The surface this binder covers is centred on a short helix with exposed isoleucines, edged by charged side chains. A histidine-bearing loop lies to one side and a strand to the other. It belongs to subunit IIB of a PTS mannose/fructose/sorbose transporter from Erysipelotrichales.

The target sequence: MDIILGRLDNRLLHGIIATQWVQHTACERLMIIDDEVALDSQKKDIMRIAKPAGMPLSIITTQTAVDNFKKGKYSGKRVFVVARKPQTFLTLQKQGITIAALNIGGSAGEKDETIKLYGRYSCSEADQKCLEALKAAGVRMFMQYVPADTKIEY

The starting design, a 76-residue minibinder: QEEEDEDDDDDENEEEQFQRSINVMVNLSGPFQKIYESVKRKYAGQSSRVLKRALRQAFQQYVFKNFFGDDDDDDQ

The two are predicted to dock like this:
Amino acid sequence: MDIILGRLDNRLLHGIIATQWVQHTACERLMIIDDEVALDSQKKDIMRIAKPAGMPLSIITTQTAVDNFKKGKYSGKRVFVVARKPQTFLTLQKQGITIAALNIGGSAGEKDETIKLYGRYSCSEADQKCLEALKAAGVRMFMQYVPADTKIEY
Amino acid sequence: QEEEDEDDDDDENEEEQFQRSINVMVNLSGPFQKIYESVKRKYAGQSSRVLKRALRQAFQQYVFKNFFGDDDDDDQ
């Protein structure tokens, strides 16, 4: 598997990720995929400061992630991927990058995010279509905000 | 010497990546500079390893509180 766990989280790298999810996944690389943040040097430096000590970190665009996975840069590594949008994971999946599971974590509560999946995550109709496509492709998905919570299967 | 736009991240030593980011933020931000000086004074005479660990903890706590932190800051 290329990606041992993906997570949808509008806050990307925040305390729950750094203090709970990274440890829970036993990942060998934390990867933030966001086309805006990857081009923002100050936000990248802040994330590099926030990450758990000893954890290799990627902060890259979607296209860079596709290219790097395809050339085997992360081969044999347990990679945990965090992104804001379901489209990011669908793009990876369509490019042949395998995703063992996708955790539906937290959303921003934007006005077009009217479809509530559970207490921490609402999505747009476009996002829901991406989730349905991921499910149809065999990606297991579940809602869970912190590792101590009960999983809710999607 | 790192080209920020050429690559996704870097495969270099994680400690070196941390140090470069700290140097950037200390030079750009008054609060980061103040934290750096405060930790250096508090841990004066300690080993480099002890100082680096203290810096990482102090900067991480500041970042969680001021840039990302909300609900999970209470759980530290």
């Amino acid at each position: 598997m290329d990606i041992i766990l993906g997570r949808l989280d509008n806050r990307l790298l925040h305390g729950i990720i750094a203090t709970q999810w990274v440890q829970h996944t036993a990942c060998e690389r934390l990867m933030i995929i966001d086309d805006e943040v990857a081009l923002d040097s100050q936000k990248k430096d802040i994330m590099r400061i926030a990450k758990p000590a000893g954890m290799p970190l990627s902060i890259i665009t979607t296209q860079t992630a596709v290219d790097n996975f395809k050339k085997g840069k992360y081969s044999g590594k347990r990679v945990f991927v965090v992104a804001r949008k379901p489209q990011t994971f669908l793009t990876l999946q369509k490019q042949g990058i395998t995703i063992a599971a996708l955790n539906i974590g937290g959303s921003a509560g934007e006005k077009d995010e009217t479809i509530k999946l559970y207490g921490r995550y609402s999505c747009s109709e476009a996002d829901q279509k991406c989730l349905e496509a991921l499910k149809a492709a065999g990606v297991r998905m579940f809602m869970q905000y912190v590792p101590a919570d009960t999983k809710i299967e999607y | 010497q790192e080209e920020e736009d050429e690559d996704d991240d870097d495969d270099e030593n994680e400690e070196e990546q941390f140090q470069r980011s700290i140097n950037v933020m200390v030079n750009l931000s008054g609060p980061f500079q103040k934290i750096y000086e405060s930790v250096k004074r508090k841990y004066a005479g300690q080993s480099s390893r002890v100082l680096k660990r203290a810096l990482r903890q102090a900067f991480q706590q500041y970042v969680f509180k001021n840039f990302f932190g909300d609900d999970d800051d209470d759980d530290q």

Every structure and every verdict on binding here comes from computation, with no experiment behind it.

The binder has three helices and an acidic tail at each end. Its first and third helices gather Phe18, Ile22, Met25, Val63 and Phe67 around the target's Ile46 and Ile49, while its Phe64 and Phe68 reach target His14. Each mutant is built on the running best and compared with it.

The first mutant, Q17W with S21H, is computed to be unfavorable. In the binder's first helix, Ser21 hydrogen-bonds to target Asp45 and rests against Arg48 and Ile49, whereas histidine keeps only Arg48. The new Trp17 reaches target Ile49 and Lys51, but binder Glu14 loses its salt bridge to that lysine. The bulkier pair may be displacing useful polar contacts.

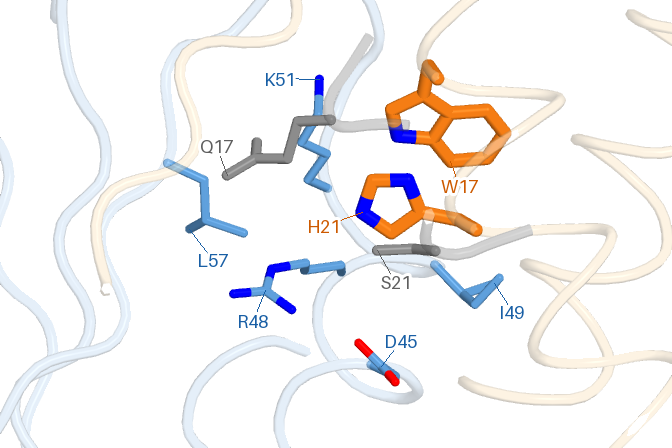
S21H and Q17W near Asp45, Arg48, Ile49 and Lys51, with old side chains gray, new ones orange and target residues blue. In every panel, a dashed line is a polar contact in that particular model; the discussion ignores those that don't recur across predictions.

Pairing E14Q with F68R gives a predicted loss, and the binder can no longer be placed reliably. Glutamine lacks the charge that Glu14 offers target Lys51. In the third helix, arginine replaces a ring lying against target His14 and Ile46, and brings positive charge near target Arg11. Either change could be responsible.

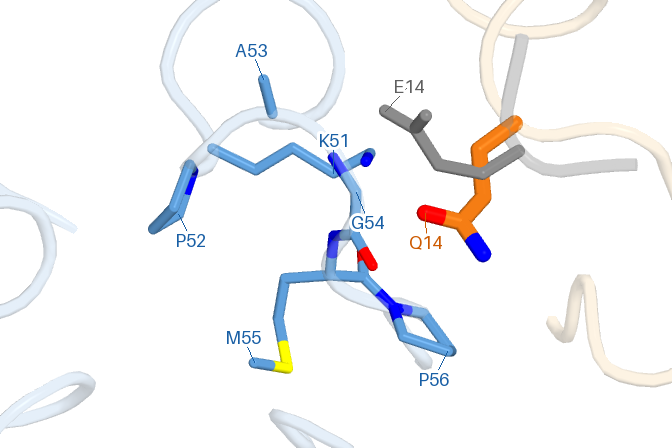
E14Q beside the target loop from Lys51 to Pro56.

F59L and V63L, both in the third helix, bring a large predicted loss. Phe59 only grazes target Ile49, but Val63 sits against both Ile46 and Ile49. Leucine is longer than valine and branches differently, so it may fit that spot poorly, though there is no dependable model of the mutant complex to check.

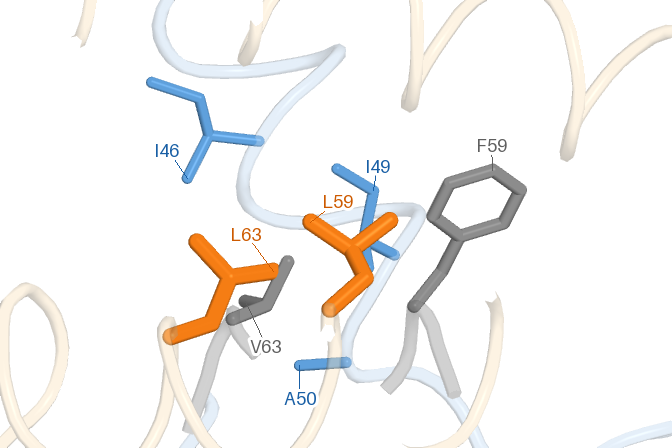
V63L and F59L with target Ile46, Ile49 and Ala50.

The combination of E4D, D8P, E14Q and F59Y is computed to be unfavorable, with an uncertain binding position. Binder Glu4 and Phe59 have little contact to lose. Asp8, in the N-terminal tail, hydrogen-bonds to target Asn68 and Tyr74 and pairs with Lys73, none of which a proline side chain can do. E14Q again removes the charge facing target Lys51, though its own effect is not isolated.

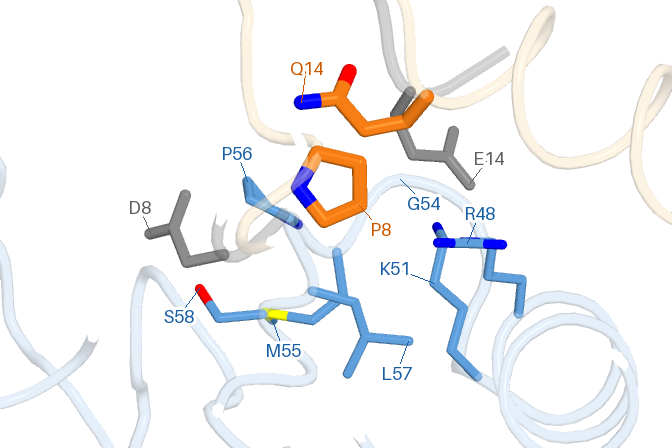
E14Q and D8P with target Arg48, Lys51 and the stretch from Gly54 to Ser58.

R56T with F68M is computed to be strongly unfavorable. In the third helix, Arg56 sits near target Lys51, so removing its like charge might seem helpful, but it also leans on target Ala53. Methionine, meanwhile, swaps the flat ring at binder position 68 for a flexible chain. Lost packing is a plausible cause, although no trustworthy arrangement emerges to confirm it.

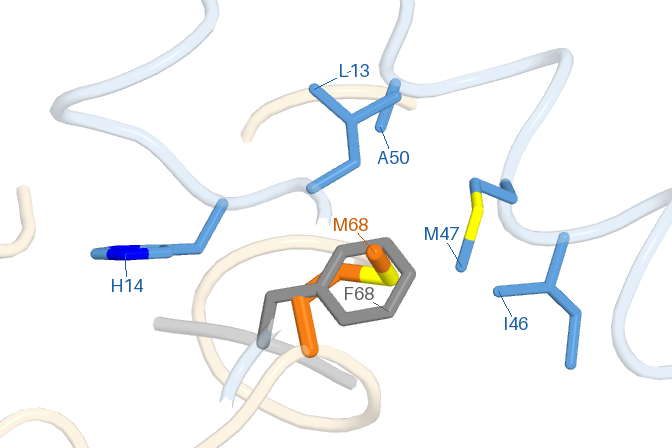
F68M among target Leu13, His14, Ile46 and Met47.

With D8E and D9L, the prediction is essentially unchanged. The tail rearranges: Glu8 trades the salt bridge to target Lys73 for one to Arg29, and hydrogen-bonds to target Ser58 and Tyr74. Leu9 gives up its predecessor's bridge to Arg29 but pairs backbone to backbone with target Leu57, while binder Asp10 also picks up Arg29. The exchanges appear to cancel, and the starting design remains the running best.

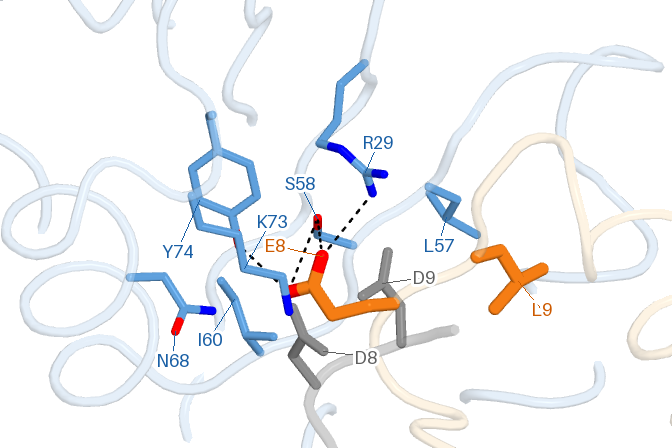
D8E and D9L near target Arg29, Leu57, Ser58, Lys73 and Tyr74, with the old binder overlaid on the new pose.

A large predicted loss follows from D9N and Q60Y, leaving no convincing docked structure. Asparagine cannot keep the tail's salt bridge to target Arg29, although the previous mutant gives up that charge at no net cost. Suspicion therefore leans toward the third helix, where Gln60 hydrogen-bonds to the backbone of target Ala50 and Lys51. A rigid tyrosine would struggle to copy that geometry.

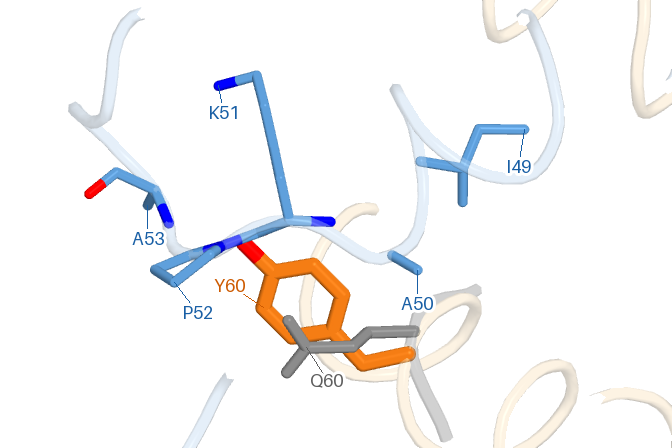
Q60Y beside target Ile49 through Ala53, with the mutant overlaid on the earlier design's pose.

F59A together with D74Y yields a predicted gain. Ala59 brushes target Ile49 just as the phenylalanine does, and the binder's new Tyr74, in the C-terminal tail, lightly touches target Ile16 and Arg120. In the first helix, Arg20 gains a salt bridge to target Asp45, while Phe18 and Ile22 lose contact with Ile49. These mixed shifts do not clearly explain the result. Both changes carry forward.

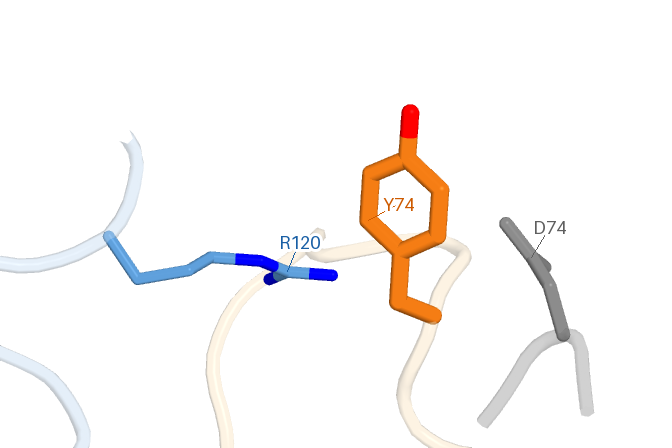
D74Y near target Arg120, with the old binder overlaid on the new pose.

The mutant carrying E3M and L28S is computed to be favorable and becomes the running best. Binder position 3 has no lasting contact either way, and Ser28 actually gives up the leucine's packing on target Gln42 and Ile46. The benefit may be indirect, through a resettling of the first helix: Phe18 returns to target Ile49, and Ser21 regains its hydrogen bond to the side chain of target Asp45.

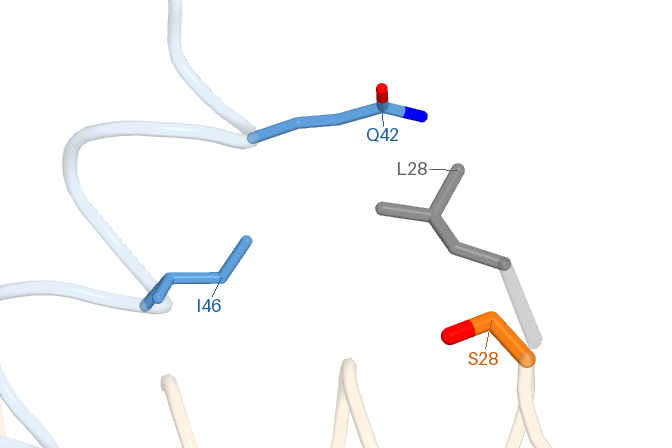
L28S with target Gln42 and Ile46.

D11N, F18Y and Y74F make a predicted gain, and all are kept. The contacts offer little explanation. Binder Tyr18 lies on target Ile49 and binder Phe74 on target Arg120, as their predecessors do. Asn11 loses a salt bridge to target Arg29, and binder Gln60 loses its bond to the backbone of target Lys51, so neither interaction seems essential.

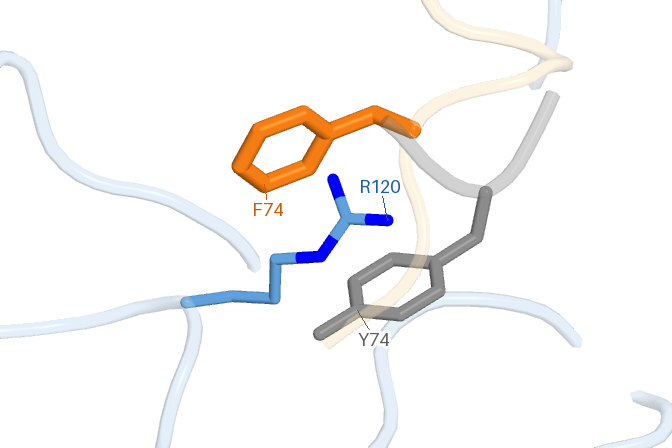
Y74F next to target Arg120.

Next, D8E, Q17V, V24A and F68L are together computed to be favorable. The longer Glu8 drops a bridge to target Arg29 but keeps Lys73, Ser58 and Tyr74, adding a hydrogen bond to Asn68 and packing on Ile60. Leu68 lets go of target Leu13 and His14 while retaining Ile46 and the backbone bond to Arg11. Val17 and Ala24 merely skim target Arg48 and Asp45, respectively. Glutamate's reach may help, but the credit cannot be divided, and the whole set joins the running best.

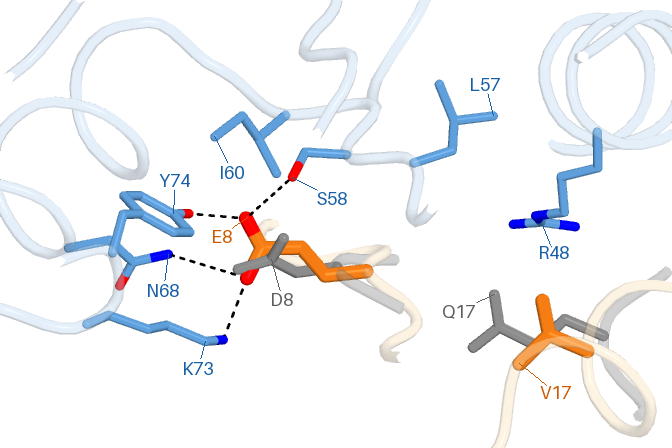
D8E and Q17V with target Arg48, Ser58, Ile60, Asn68, Lys73 and Tyr74.

E6T and D73Y, one in each tail, come out neutral in the prediction. Neither original residue holds the target steadily. Thr6 grazes target Ile60, and Tyr73 settles against target Ile16, Tyr145 and Val146 with a hydrogen bond to Arg120. However, binder Asp7 leaves target Lys44 and Ile59 for Arg29 and Ser58, which may offset the added surface. The changes are not kept.

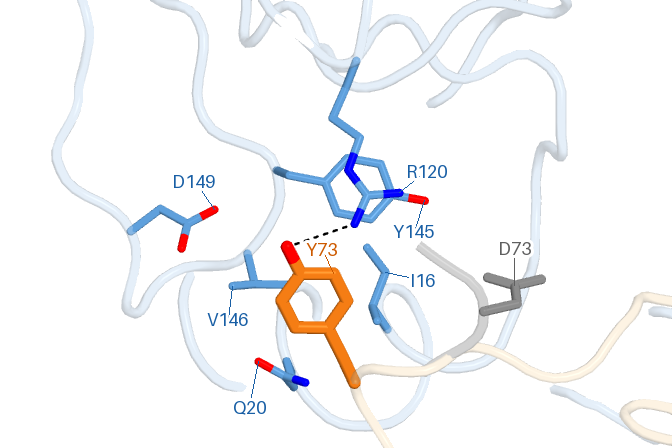
D73Y near target Ile16, Arg120, Tyr145 and Val146, with the old binder overlaid on the new pose.

Y18F and F74D, which restore starting residues, amount to a predicted loss. Phe18 still covers target Ile49, and Asp74 faintly contacts target Arg120, where Phe74 by now has no stable partner. Binder Gln60 also switches from the backbone of target Ala50 to that of Lys51. Such modest differences leave the cause unclear.

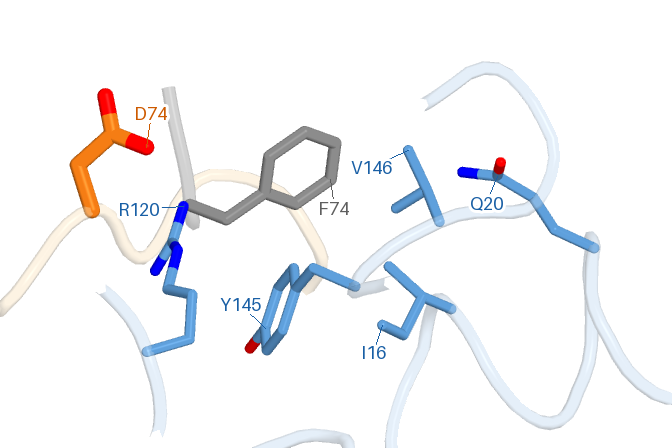
F74D with target Ile16, Gln20, Arg120 and Tyr145.

Y18L, I22V and D70E are computed to be unfavorable. Leu18 and Val22 both still meet target Ile49, but smaller side chains may cover it less fully. Glu70 makes only glancing contact with target Arg11 and Gly15. The N-terminal tail shifts too, with Asp5 finding target Thr61 as Asp7 loses target Lys44 and Ile59.

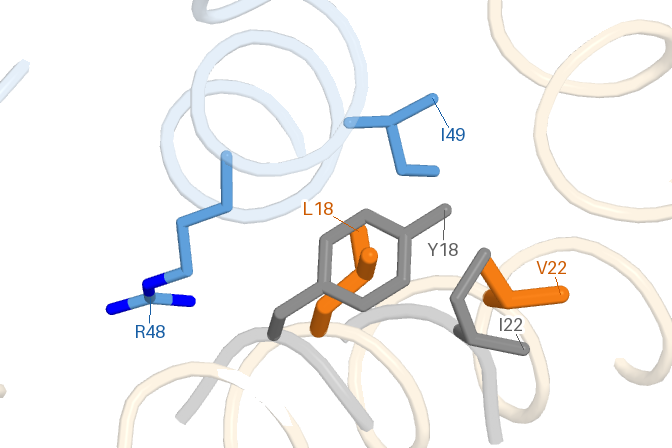
Y18L and I22V beside target Arg48 and Ile49.

For D7P, F67L and L68A, the predicted loss is large, and the binder's placement becomes unreliable. Asp7 forms salt bridges with target Lys44 and Arg48 and pairs with the backbone of Ile59, while proline has neither a charge nor a backbone NH. Binder Phe67 and Leu68 both press on target Ile46, so shrinking them probably uncovers it.

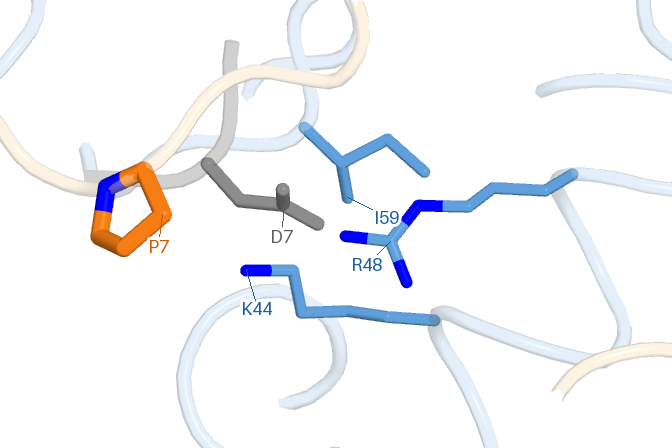
D7P with target Lys44, Arg48 and Ile59.

D5S, M25G and L68N are computed to be strongly unfavorable, with no credible bound arrangement. Binder Asp5 is peripheral, but Met25 spans target Ile46 and Ile49, and glycine removes that side chain while tending to weaken a helix. Asn68 puts a polar amide where leucine meets Ile46. Damage to the hydrophobic centre is the likely explanation.

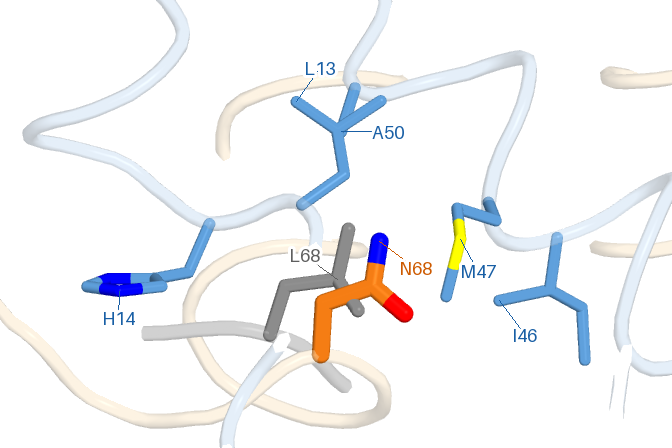
L68N among target Leu13, His14, Ile46 and Ala50.

The best design overall is the one completed by D8E, Q17V, V24A and F68L, a large predicted gain over the start with a confidently modelled interface. Relative to the start, it also carries E3M, D11N, F18Y, L28S, F59A and D74F.

Its sequence: QEMEDEDEDDNENEEEVYQRSINAMVNSSGPFQKIYESVKRKYAGQSSRVLKRALRQAAQQYVFKNFLGDDDDFDQ

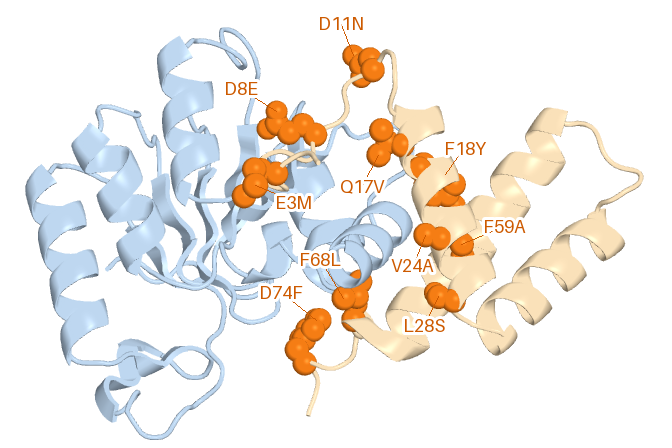
The whole final complex, with the target pale blue, the binder pale orange and side chains that differ from the start as orange spheres.

The predictions favor a binder that covers target Ile46 and Ile49 with hydrophobic side chains, here Tyr18, Ile22, Met25, Val63, Phe67 and Leu68, and lays Phe64 against target His14 and Ala50. At the rim, they favor a small hydrogen-bonding Ser21 facing target Asp45, Gln60 reaching the backbone of target Ala50, and acidic Glu14 opposite target Lys51. The preferred tail runs along the target's strand, with binder Asp7 and Glu8 meeting target Lys44, Arg48 and Lys73. Binder positions 24, 28 and 59 can be small, and an aromatic residue at 74 accompanies gains for no clear reason.

Because every mutant combines changes, the warnings about individual binder positions are inferences. The predictions argue against proline at 7 or 8, larger rings at 21 or 60, removing the charge at 14, and trimming or reshaping the side chains around the target's isoleucines. At position 68, they favor leucine or phenylalanine over small, polar, charged or more flexible replacements.